The target was a bacterial protein containing a DUF6129 domain, and the sequence used may represent only one domain of it.

Target sequence: MLTAEQVQHIAQRIGELPLEEASLSILRESYPGLHFTWCLDDDIGVQTPYAEHEGFNLYLIDGREHCLKFTQSLEHATGLVIAEIIADD

Starting nanobody (VHH) sequence: QVQLQESGGGLVQAGGSLRLSCTTSGFTSIFYIISWFRQAPGEEREFVGAIRVLFDTTDYADSVKGRFTISRDNAKNTFYLQMNSLKTEDTAVYYCARYDVLRNTGEYDVWGQGTQVTVSS

In silico complex, binder last:
């Protein structure tokens, strides 16, 4: 079960780390019950982020059993998508 | 266009092994599930297993756990179903299918044509 405090700590940690695979490994070690992946925010399209931050958005994924869908529920979330925002000029 | 194509089916003795392939084309996202289903004559289509590409996690029906394994080869745009310790009950047409997570319609939107697996005693 994910909490708002955990998401805030995860977001702070992401802001302190380079956007690369090594950073995901650190998060996975700190939160072994959660799944993490990177992508470009443009690849997600019209989904509403759970949280918006400078340089990235966070999305919650409900992946319980055979499910895989975006959710706004911390209770249902089993993973996070960290979506990099490519800066406009 | 998005397409799936199964291959690798055939005749195999009980206790044997077979590897099926599901070759994908036209995929531009990681937001999907690839699932294997099977259908024997006169029976309903049965879920076999899935890979959730977003997190690279797998799940299997109880009837095949420990015997079947799903994997992928990104360079070949191919997903595999490795079937070990085959039983006559595993005889069926096997299909791969894609579920689009971004659209989230509740239904698989792309299906392969199927490949026949026959397990003889």
């Amino acid at each position: 079960m994910l909490t708002a405090e955990q998401v805030q700590h995860i977001a702070q940690r992401i802001g302190e780390l380079p956007l690369e695979e090594a950073s995901l490994s650190i998060l996975r070690e700190s939160y072994p019950g959660l799944h993490f992946t990177w992508c470009l925010d443009d690849d997600i399209g019209v989904q509403t982020p759970y949280a918006e931050h400078e340089g990235f958005n966070l999305y919650l994924i409900d992946g319980r059993e055979h499910c895989l869908k975006f959710t706004q529920s911390l209770e249902h979330a089993t993973g996070l998508v960290i979506a990099e925002i490519i800066a406009d000029d | 266009q998005v397409q799936l194509q199964e291959s690798g089916g055939g005749l195999v003795q009980a206790g044997g092994s077979l590897r099926l392939s599901c070759t994908t084309s036209g995929f531009t996202s990681i937001f999907y599930i690839i699932s294997w289903f099977r259908q024997a004559p006169g029976e309903e289509r049965e879920f076999v297993g899935a890979i959730r590409v977003l997190f690279d996690t797998t799940d299997y029906a109880d009837s095949v756990k420990g015997r079947f394994t799903i994997s992928r080869d990104n360079a070949k745009n191919t997903f595999y179903l490795q079937m070990n310790s085959l039983k006559t009950e595993d005889t069926a047409v096997y299909y791969c299918a894609r579920y689009d997570v971004l659209r989230n319609t509740g239904e698989y939107d792309v299906w392969g044509q199927g490949t026949q697996v026959t397990v003889s005693s």

The site on the target combined strand residues (H35 to C39, I61 and G79 to V81), helical residues D43 and I44, and loop residues Q47, G63 and E65 to F70. Numbering runs sequentially along each chain and follows no antibody scheme. All structures and binding effects described here were computed, not measured.

In the starting model, the binder's F31, L54 and F55 covered the strands, while its I33, F47, R52, D59, V101 and L102 lined the loop around target L68. Each round made one or two swaps in the current lead, the best design up to that point.

## Round 1: F55→Y

The swap F55→Y in CDR2 was predicted to weaken binding greatly. The phenylalanine had rested against target H35, F36, T37, I61, L68 and G79. With tyrosine, the binder could not be placed reliably, so its new contacts were unknown. The added hydroxyl may have been costly to bury in this partly hydrophobic patch. The starting design remained the current lead.

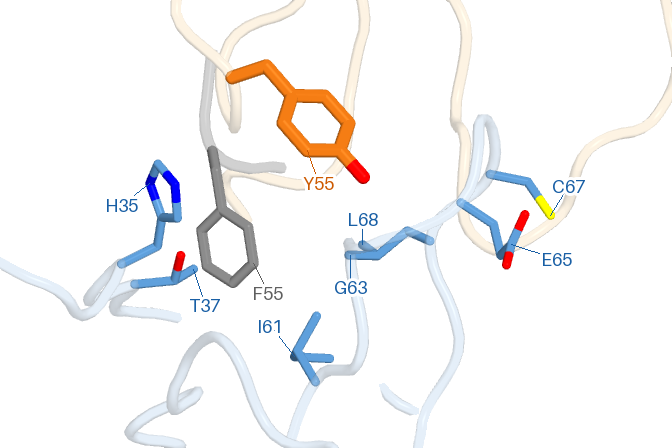
F55→Y, with the old side chain in gray, the new one in orange, and target residues including H35, T37, I61 and L68 in blue. Throughout, dashed lines are the polar contacts of just the one model drawn; the text goes by what most predictions agree on, which may be fewer bonds.

## Round 2: I33→W and T57→N

Together, I33→W in CDR1 and T57→N in CDR2 were strongly disfavored by the calculation. Binder I33 had touched target L68, and T57 had only grazed target H35. The variant gave no dependable model and was dropped. A bulky indole might have crowded the target loop, but neither swap could be blamed alone.

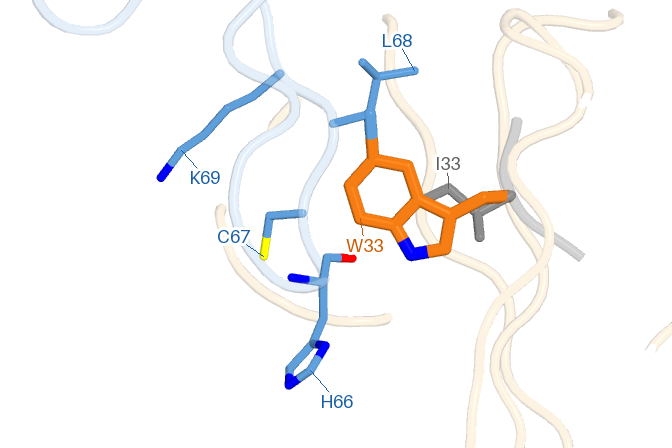
I33→W beside target H66, C67, L68 and K69.

## Round 3: V101→F

Predicted affinity decreased sharply with V101→F in CDR3. The valine had sat against target L68 and F70, whereas the position of the variant was uncertain. Since phenylalanine is also hydrophobic, its size or shape was the likelier difficulty. Valine stayed.

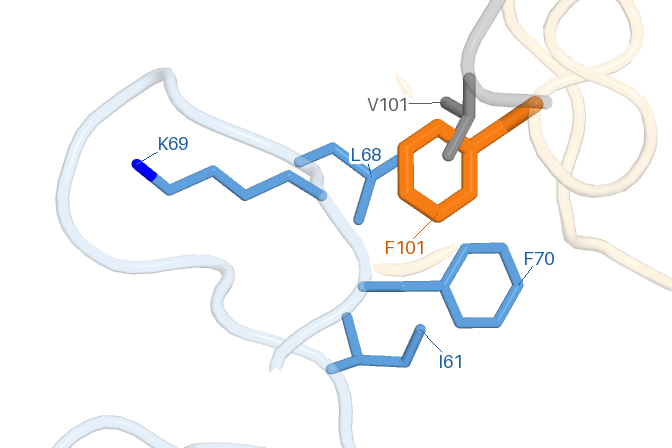
V101→F near target I61, L68, K69 and F70.

## Round 4: I33→D

The swap I33→D in CDR1 was predicted to strengthen binding greatly, and the variant became the current lead. Isoleucine had offered target L68 only a nonpolar contact. Aspartate lay against target C67 and formed a hydrogen bond to the backbone of L68.

Elsewhere, binder R52 gained a hydrogen bond to the backbone of target H66, F55 reached target L80, and Y99 met target C67. A carboxylate can accept a hydrogen bond from a backbone amide, as a hydrocarbon cannot, and this plausibly seated the loop better against the binder.

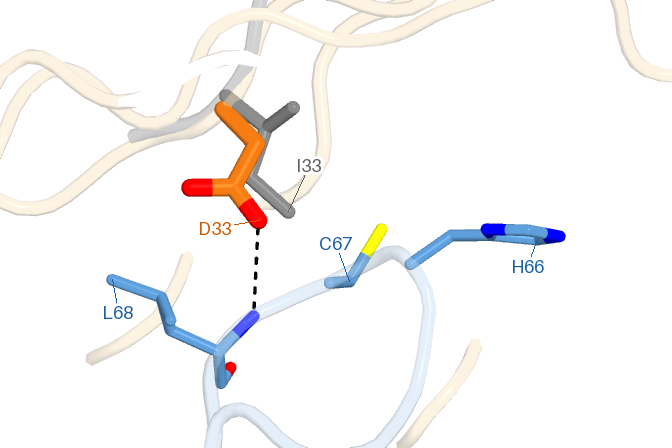
I33→D beside target H66, C67 and L68.

## Round 5: L54→F and Y99→F

Combining L54→F in CDR2 with Y99→F in CDR3 was expected to hurt badly, and neither was kept. Binder L54 had fitted against target T37, I61, L68 and V81, its backbone hydrogen-bonded to T37, while Y99 had touched target C67. No reliable complex emerged. A rigid ring may have suited the leucine's space poorly, although this round could not separate that from the loss of the tyrosine hydroxyl.

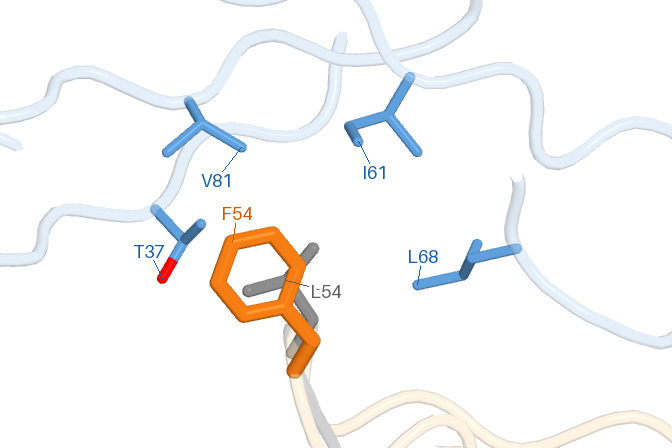
L54→F among target T37, I61, L68 and V81.

## Round 6: N104→Y

With N104→Y in CDR3, predicted affinity was essentially unchanged. Asparagine had contacted target F70 and hydrogen-bonded to its backbone, whereas tyrosine leaned on target K69. The new contact may have roughly repaid the loss of the old ones. The current lead retained N104.

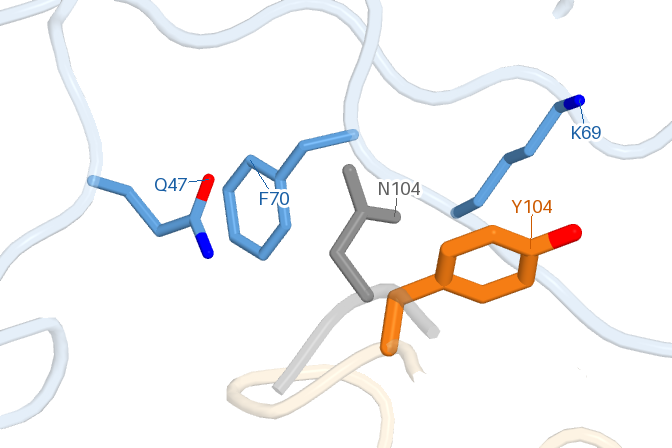
N104→Y near target Q47, K69 and F70.

## Round 7: R52→Y and F55→H

The CDR2 pair R52→Y and F55→H brought a large decrease in predicted affinity and was discarded. Binder R52 had hydrogen-bonded to the backbone of target E65 and H66 and touched L68, while F55 had spanned the strands. The variant's binding geometry was unresolved. Tyrosine lacks arginine's flexible reach and multiple donors, and histidine is more polar than phenylalanine, so either could have contributed.

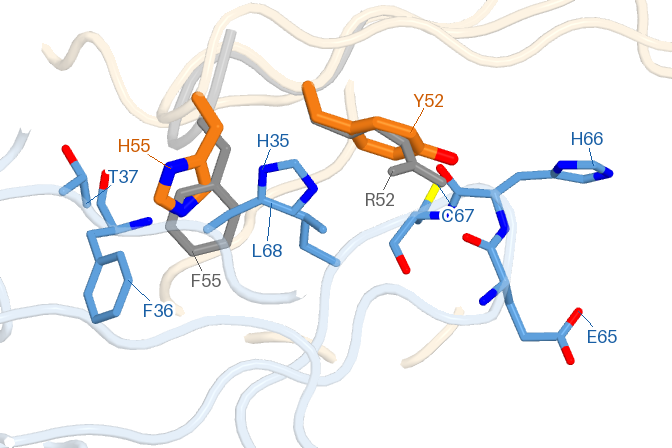
R52→Y and F55→H, with the variant overlaid on the earlier design's pose, near target H35 to T37 and E65 to L68.

## Round 8: V101→K

V101→K in CDR3 was heavily disfavored by the calculation. No trustworthy model showed what replaced the valine's contacts with target L68 and F70. Lysine would have brought a long, charged side chain to these nonpolar neighbors. Taken with round 3, this suggested a space suited to a compact hydrophobic residue, and valine remained.

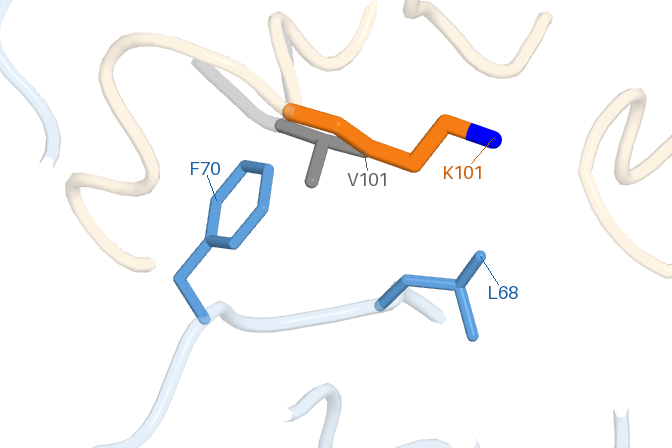
V101→K beside target L68 and F70.

## Round 9: L102→V

Shortening a CDR3 side chain by L102→V was predicted to weaken binding. Both residues hydrogen-bonded through their backbone to target Q47, but valine lost the leucine's contacts with target I44 and F70. It was apparently too short to reach them, despite its similar chemistry. Leucine was retained.

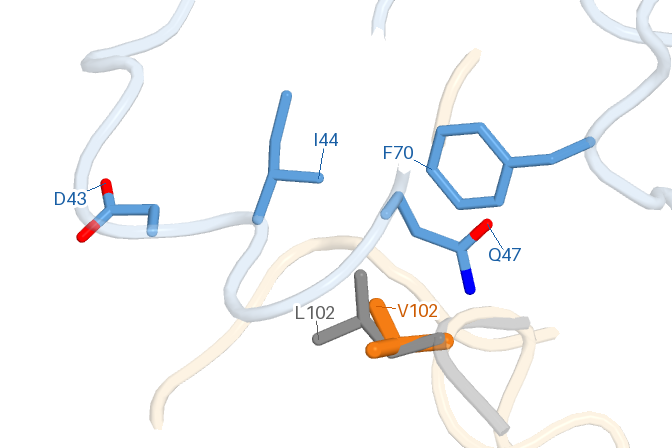
L102→V near target D43, I44, Q47 and F70.

## Round 10: R52→I

Predicted affinity decreased steeply after R52→I in CDR2, so arginine stayed. Isoleucine still touched target L68 but could not supply the hydrogen bonds to the backbone of E65 and H66. Binder D33 also lost its bond to target L68, L54 its contact with target V81, and F55 its contact with target L80. The arginine's polar end thus seemed to help hold neighboring parts of the interface in register.

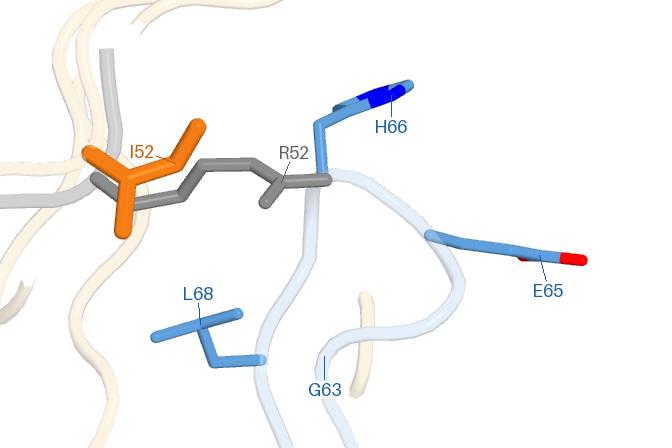
R52→I beside target G63, E65, H66 and L68.

## Round 11: R52→K and L102→R

The pair R52→K in CDR2 and L102→R in CDR3 was expected neither to help nor to hurt appreciably, and the current lead stood. Lysine hydrogen-bonded to the backbone of target G63 and E65 and lay along H66 and L68, apparently preserving the donor role that isoleucine could not fill.

Binder R102 lost target F70, kept the contacts with I44 and Q47, and added a hydrogen bond to the D43 backbone. Binder F31 shifted from target C39, F70 and V81 toward D43, and N104 met target Q47. Gains and losses may have cancelled.

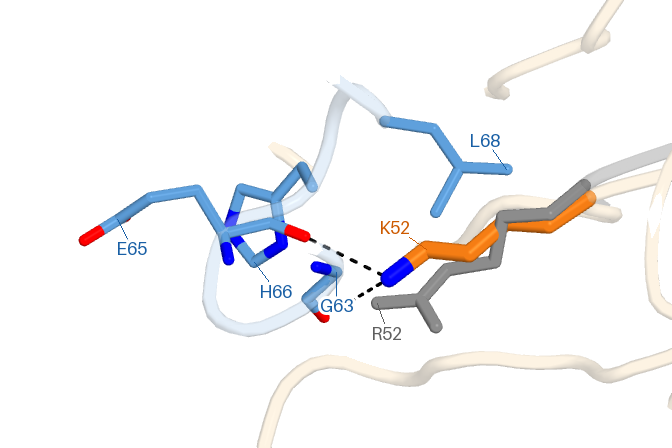
R52→K beside target G63, E65, H66 and L68.

## Round 12: F55→Q and L102→Y

Making F55→Q in CDR2 alongside L102→Y in CDR3 was predicted to weaken binding severely. Binder F55 had covered a broad patch that included target F36, I61 and L68, and L102 had bridged target I44 and F70. The variant could not be positioned with confidence and was set aside. Loss of the ring at position 55 was a plausible cause, but a poorly fitting tyrosine was also possible.

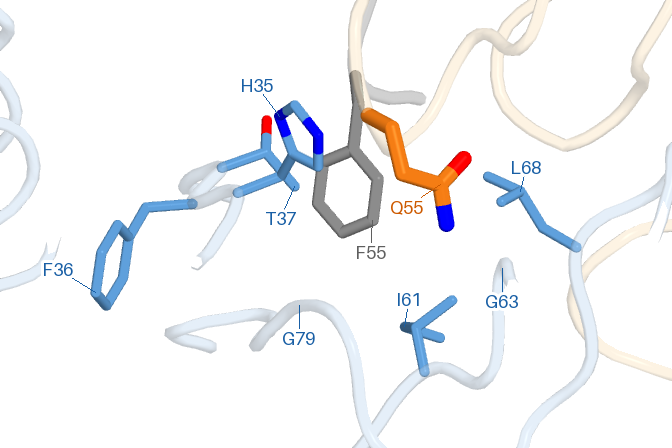
F55→Q, with the variant overlaid on the earlier design's pose, near target residues including H35, F36, T37, I61 and L68.

## Round 13: D59→N

D59→N in CDR2 was strongly disfavored by the calculation and was not adopted. Aspartate had hydrogen-bonded to target H66, which asparagine merely brushed, and binder F55 lost contact with target L80. Because the swap preserved size, the negative charge may have mattered, although these modest contact changes did not fully explain so large an effect.

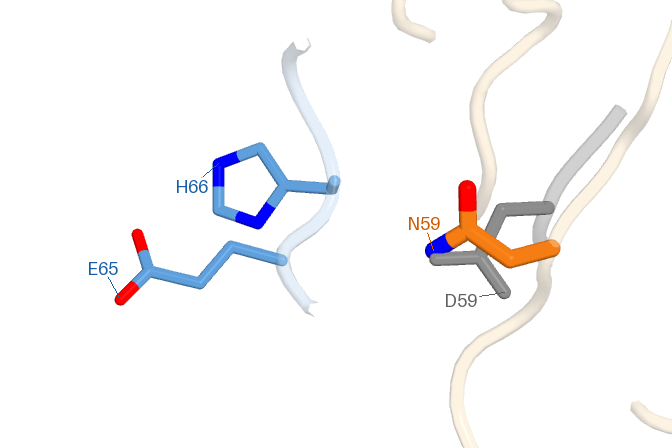
D59→N near target E65 and H66.

## Round 14: L54→Y and N104→L

L54→Y in CDR2, paired with N104→L in CDR3, was expected to hurt substantially, leaving the current lead in place. Binder L54 had nestled among target T37, I61, L68 and V81, and N104 had bonded to the backbone of target F70. No dependable structure resulted. As in round 5, an aromatic ring at position 54 may have been too bulky, but the second swap again prevented a clean attribution.

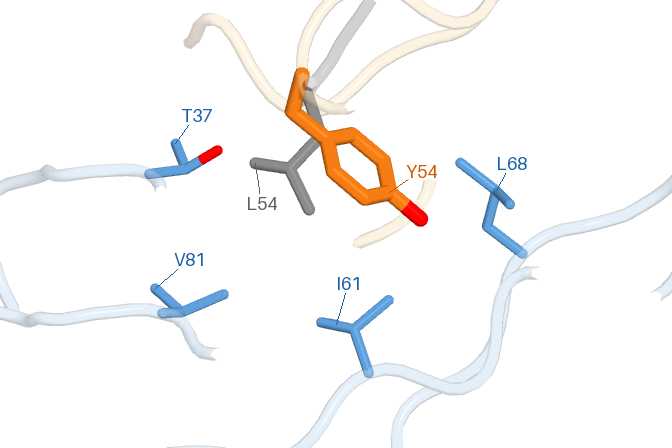
L54→Y among target T37, I61, L68 and V81.

## Round 15: S29→G and I30→K

With S29→G and I30→K in CDR1, predicted affinity increased, and both swaps entered the current lead. Neither original residue had made a consistent contact with the target, nor did the glycine. Lysine, however, hydrogen-bonded to target T37 and the backbone of W38.

Binder Y99 gained contact with target L68, while L54 lost target V81 and D59 lost its hydrogen bond to target H66, suggesting that this bond alone did not account for round 13. The lysine's reach to the strand was the most visible explanation for the gain, though glycine might have helped the binder loop adjust.

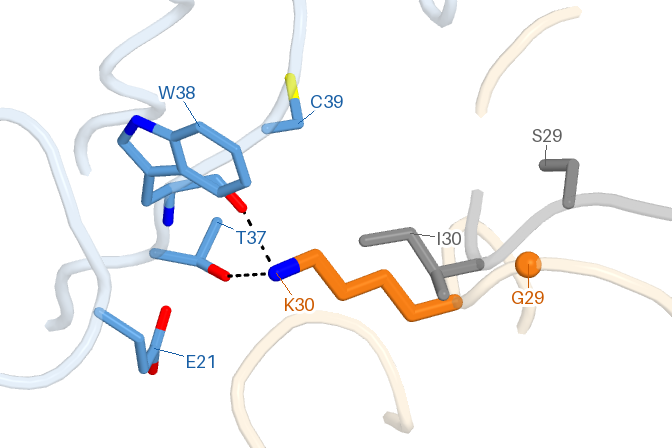
S29→G and I30→K near target E21, T37, W38 and C39.

## Round 16: D33→I

The reversal D33→I in CDR1 caused a large decrease in predicted affinity, and aspartate was kept. In the current lead, D33 had only skimmed target H66, C67 and L68. Isoleucine made contact with L68, but binder R52 lost its bond to the target H66 backbone, and Y99 lost both its contact with target C67 and its bond to the L68 backbone. Aspartate therefore seemed to act partly by supporting its neighbors.

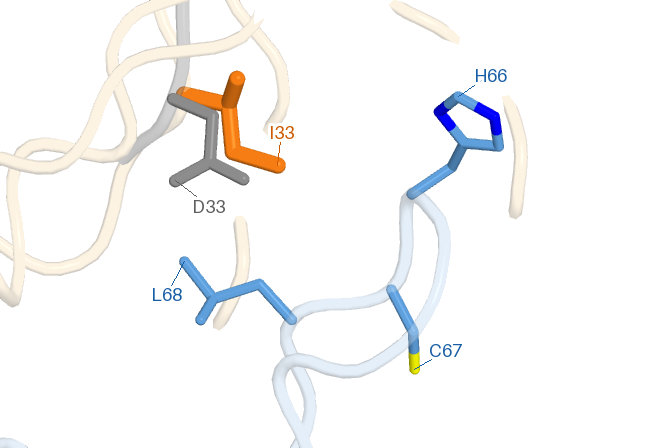
D33→I beside target H66, C67 and L68.

## Round 17: Y99→F

On its own, Y99→F in CDR3 left predicted affinity about the same, and tyrosine stayed. Phenylalanine still touched target C67 but lost the contact and backbone hydrogen bond with L68. Binder N104 parted from target F70, while D33 settled against target C67 and D59 regained its hold on target H66, perhaps in compensation. The result pointed to L54→F as the likelier source of the loss in round 5.

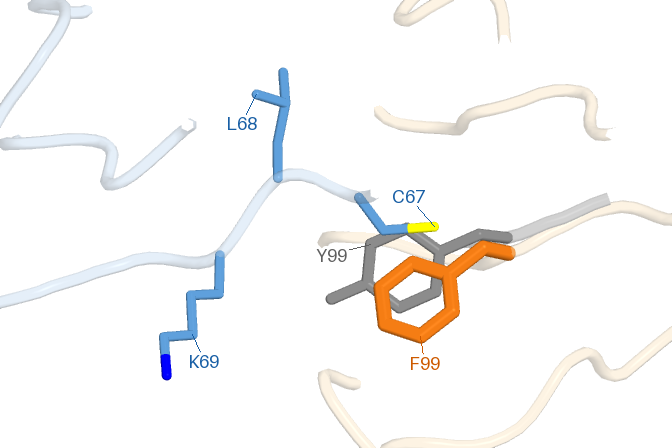
Y99→F beside target C67, L68 and K69.

## The final design

The best design overall was that of round 15, carrying S29→G, I30→K and I33→D. It was predicted to bind far more strongly than the start, and its interface was modelled with confidence.

Final sequence: QVQLQESGGGLVQAGGSLRLSCTTSGFTGKFYDISWFRQAPGEEREFVGAIRVLFDTTDYADSVKGRFTISRDNAKNTFYLQMNSLKTEDTAVYYCARYDVLRNTGEYDVWGQGTQVTVSS

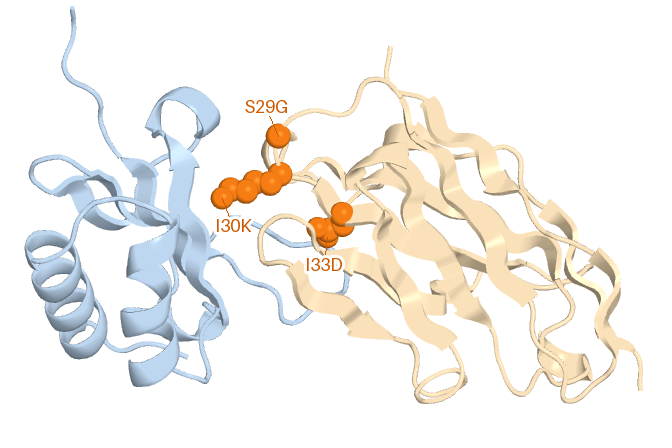
The final complex, with the target in pale blue, the binder in pale orange, and the side chains changed by S29→G, I30→K and I33→D as orange spheres.

## What the target wanted from a binder

The predictions favored a closely fitted hydrophobic center: binder F55 and L54 over target T37, I61 and L68, a compact V101 against target L68 and F70, and enough length at position 102 to reach target I44. Binder F31 adjoined this center but was never varied.

Around it, they favored polar partners for the target's backbone. These were aspartate at binder position 33, a long donor at 52 (arginine, or lysine in a paired swap), and lysine at 30, tested only alongside glycine at 29. Aspartate was also preferred to asparagine at 59, whereas position 99 tolerated phenylalanine and 104 tolerated tyrosine.

The calculations argued against isoleucine at binder positions 33 and 52, tyrosine at 55, an aromatic or charged residue at 101, and valine at 102. Aromatic rings at 54 and histidine or glutamine at 55 also appeared best avoided, though that evidence came only from paired swaps.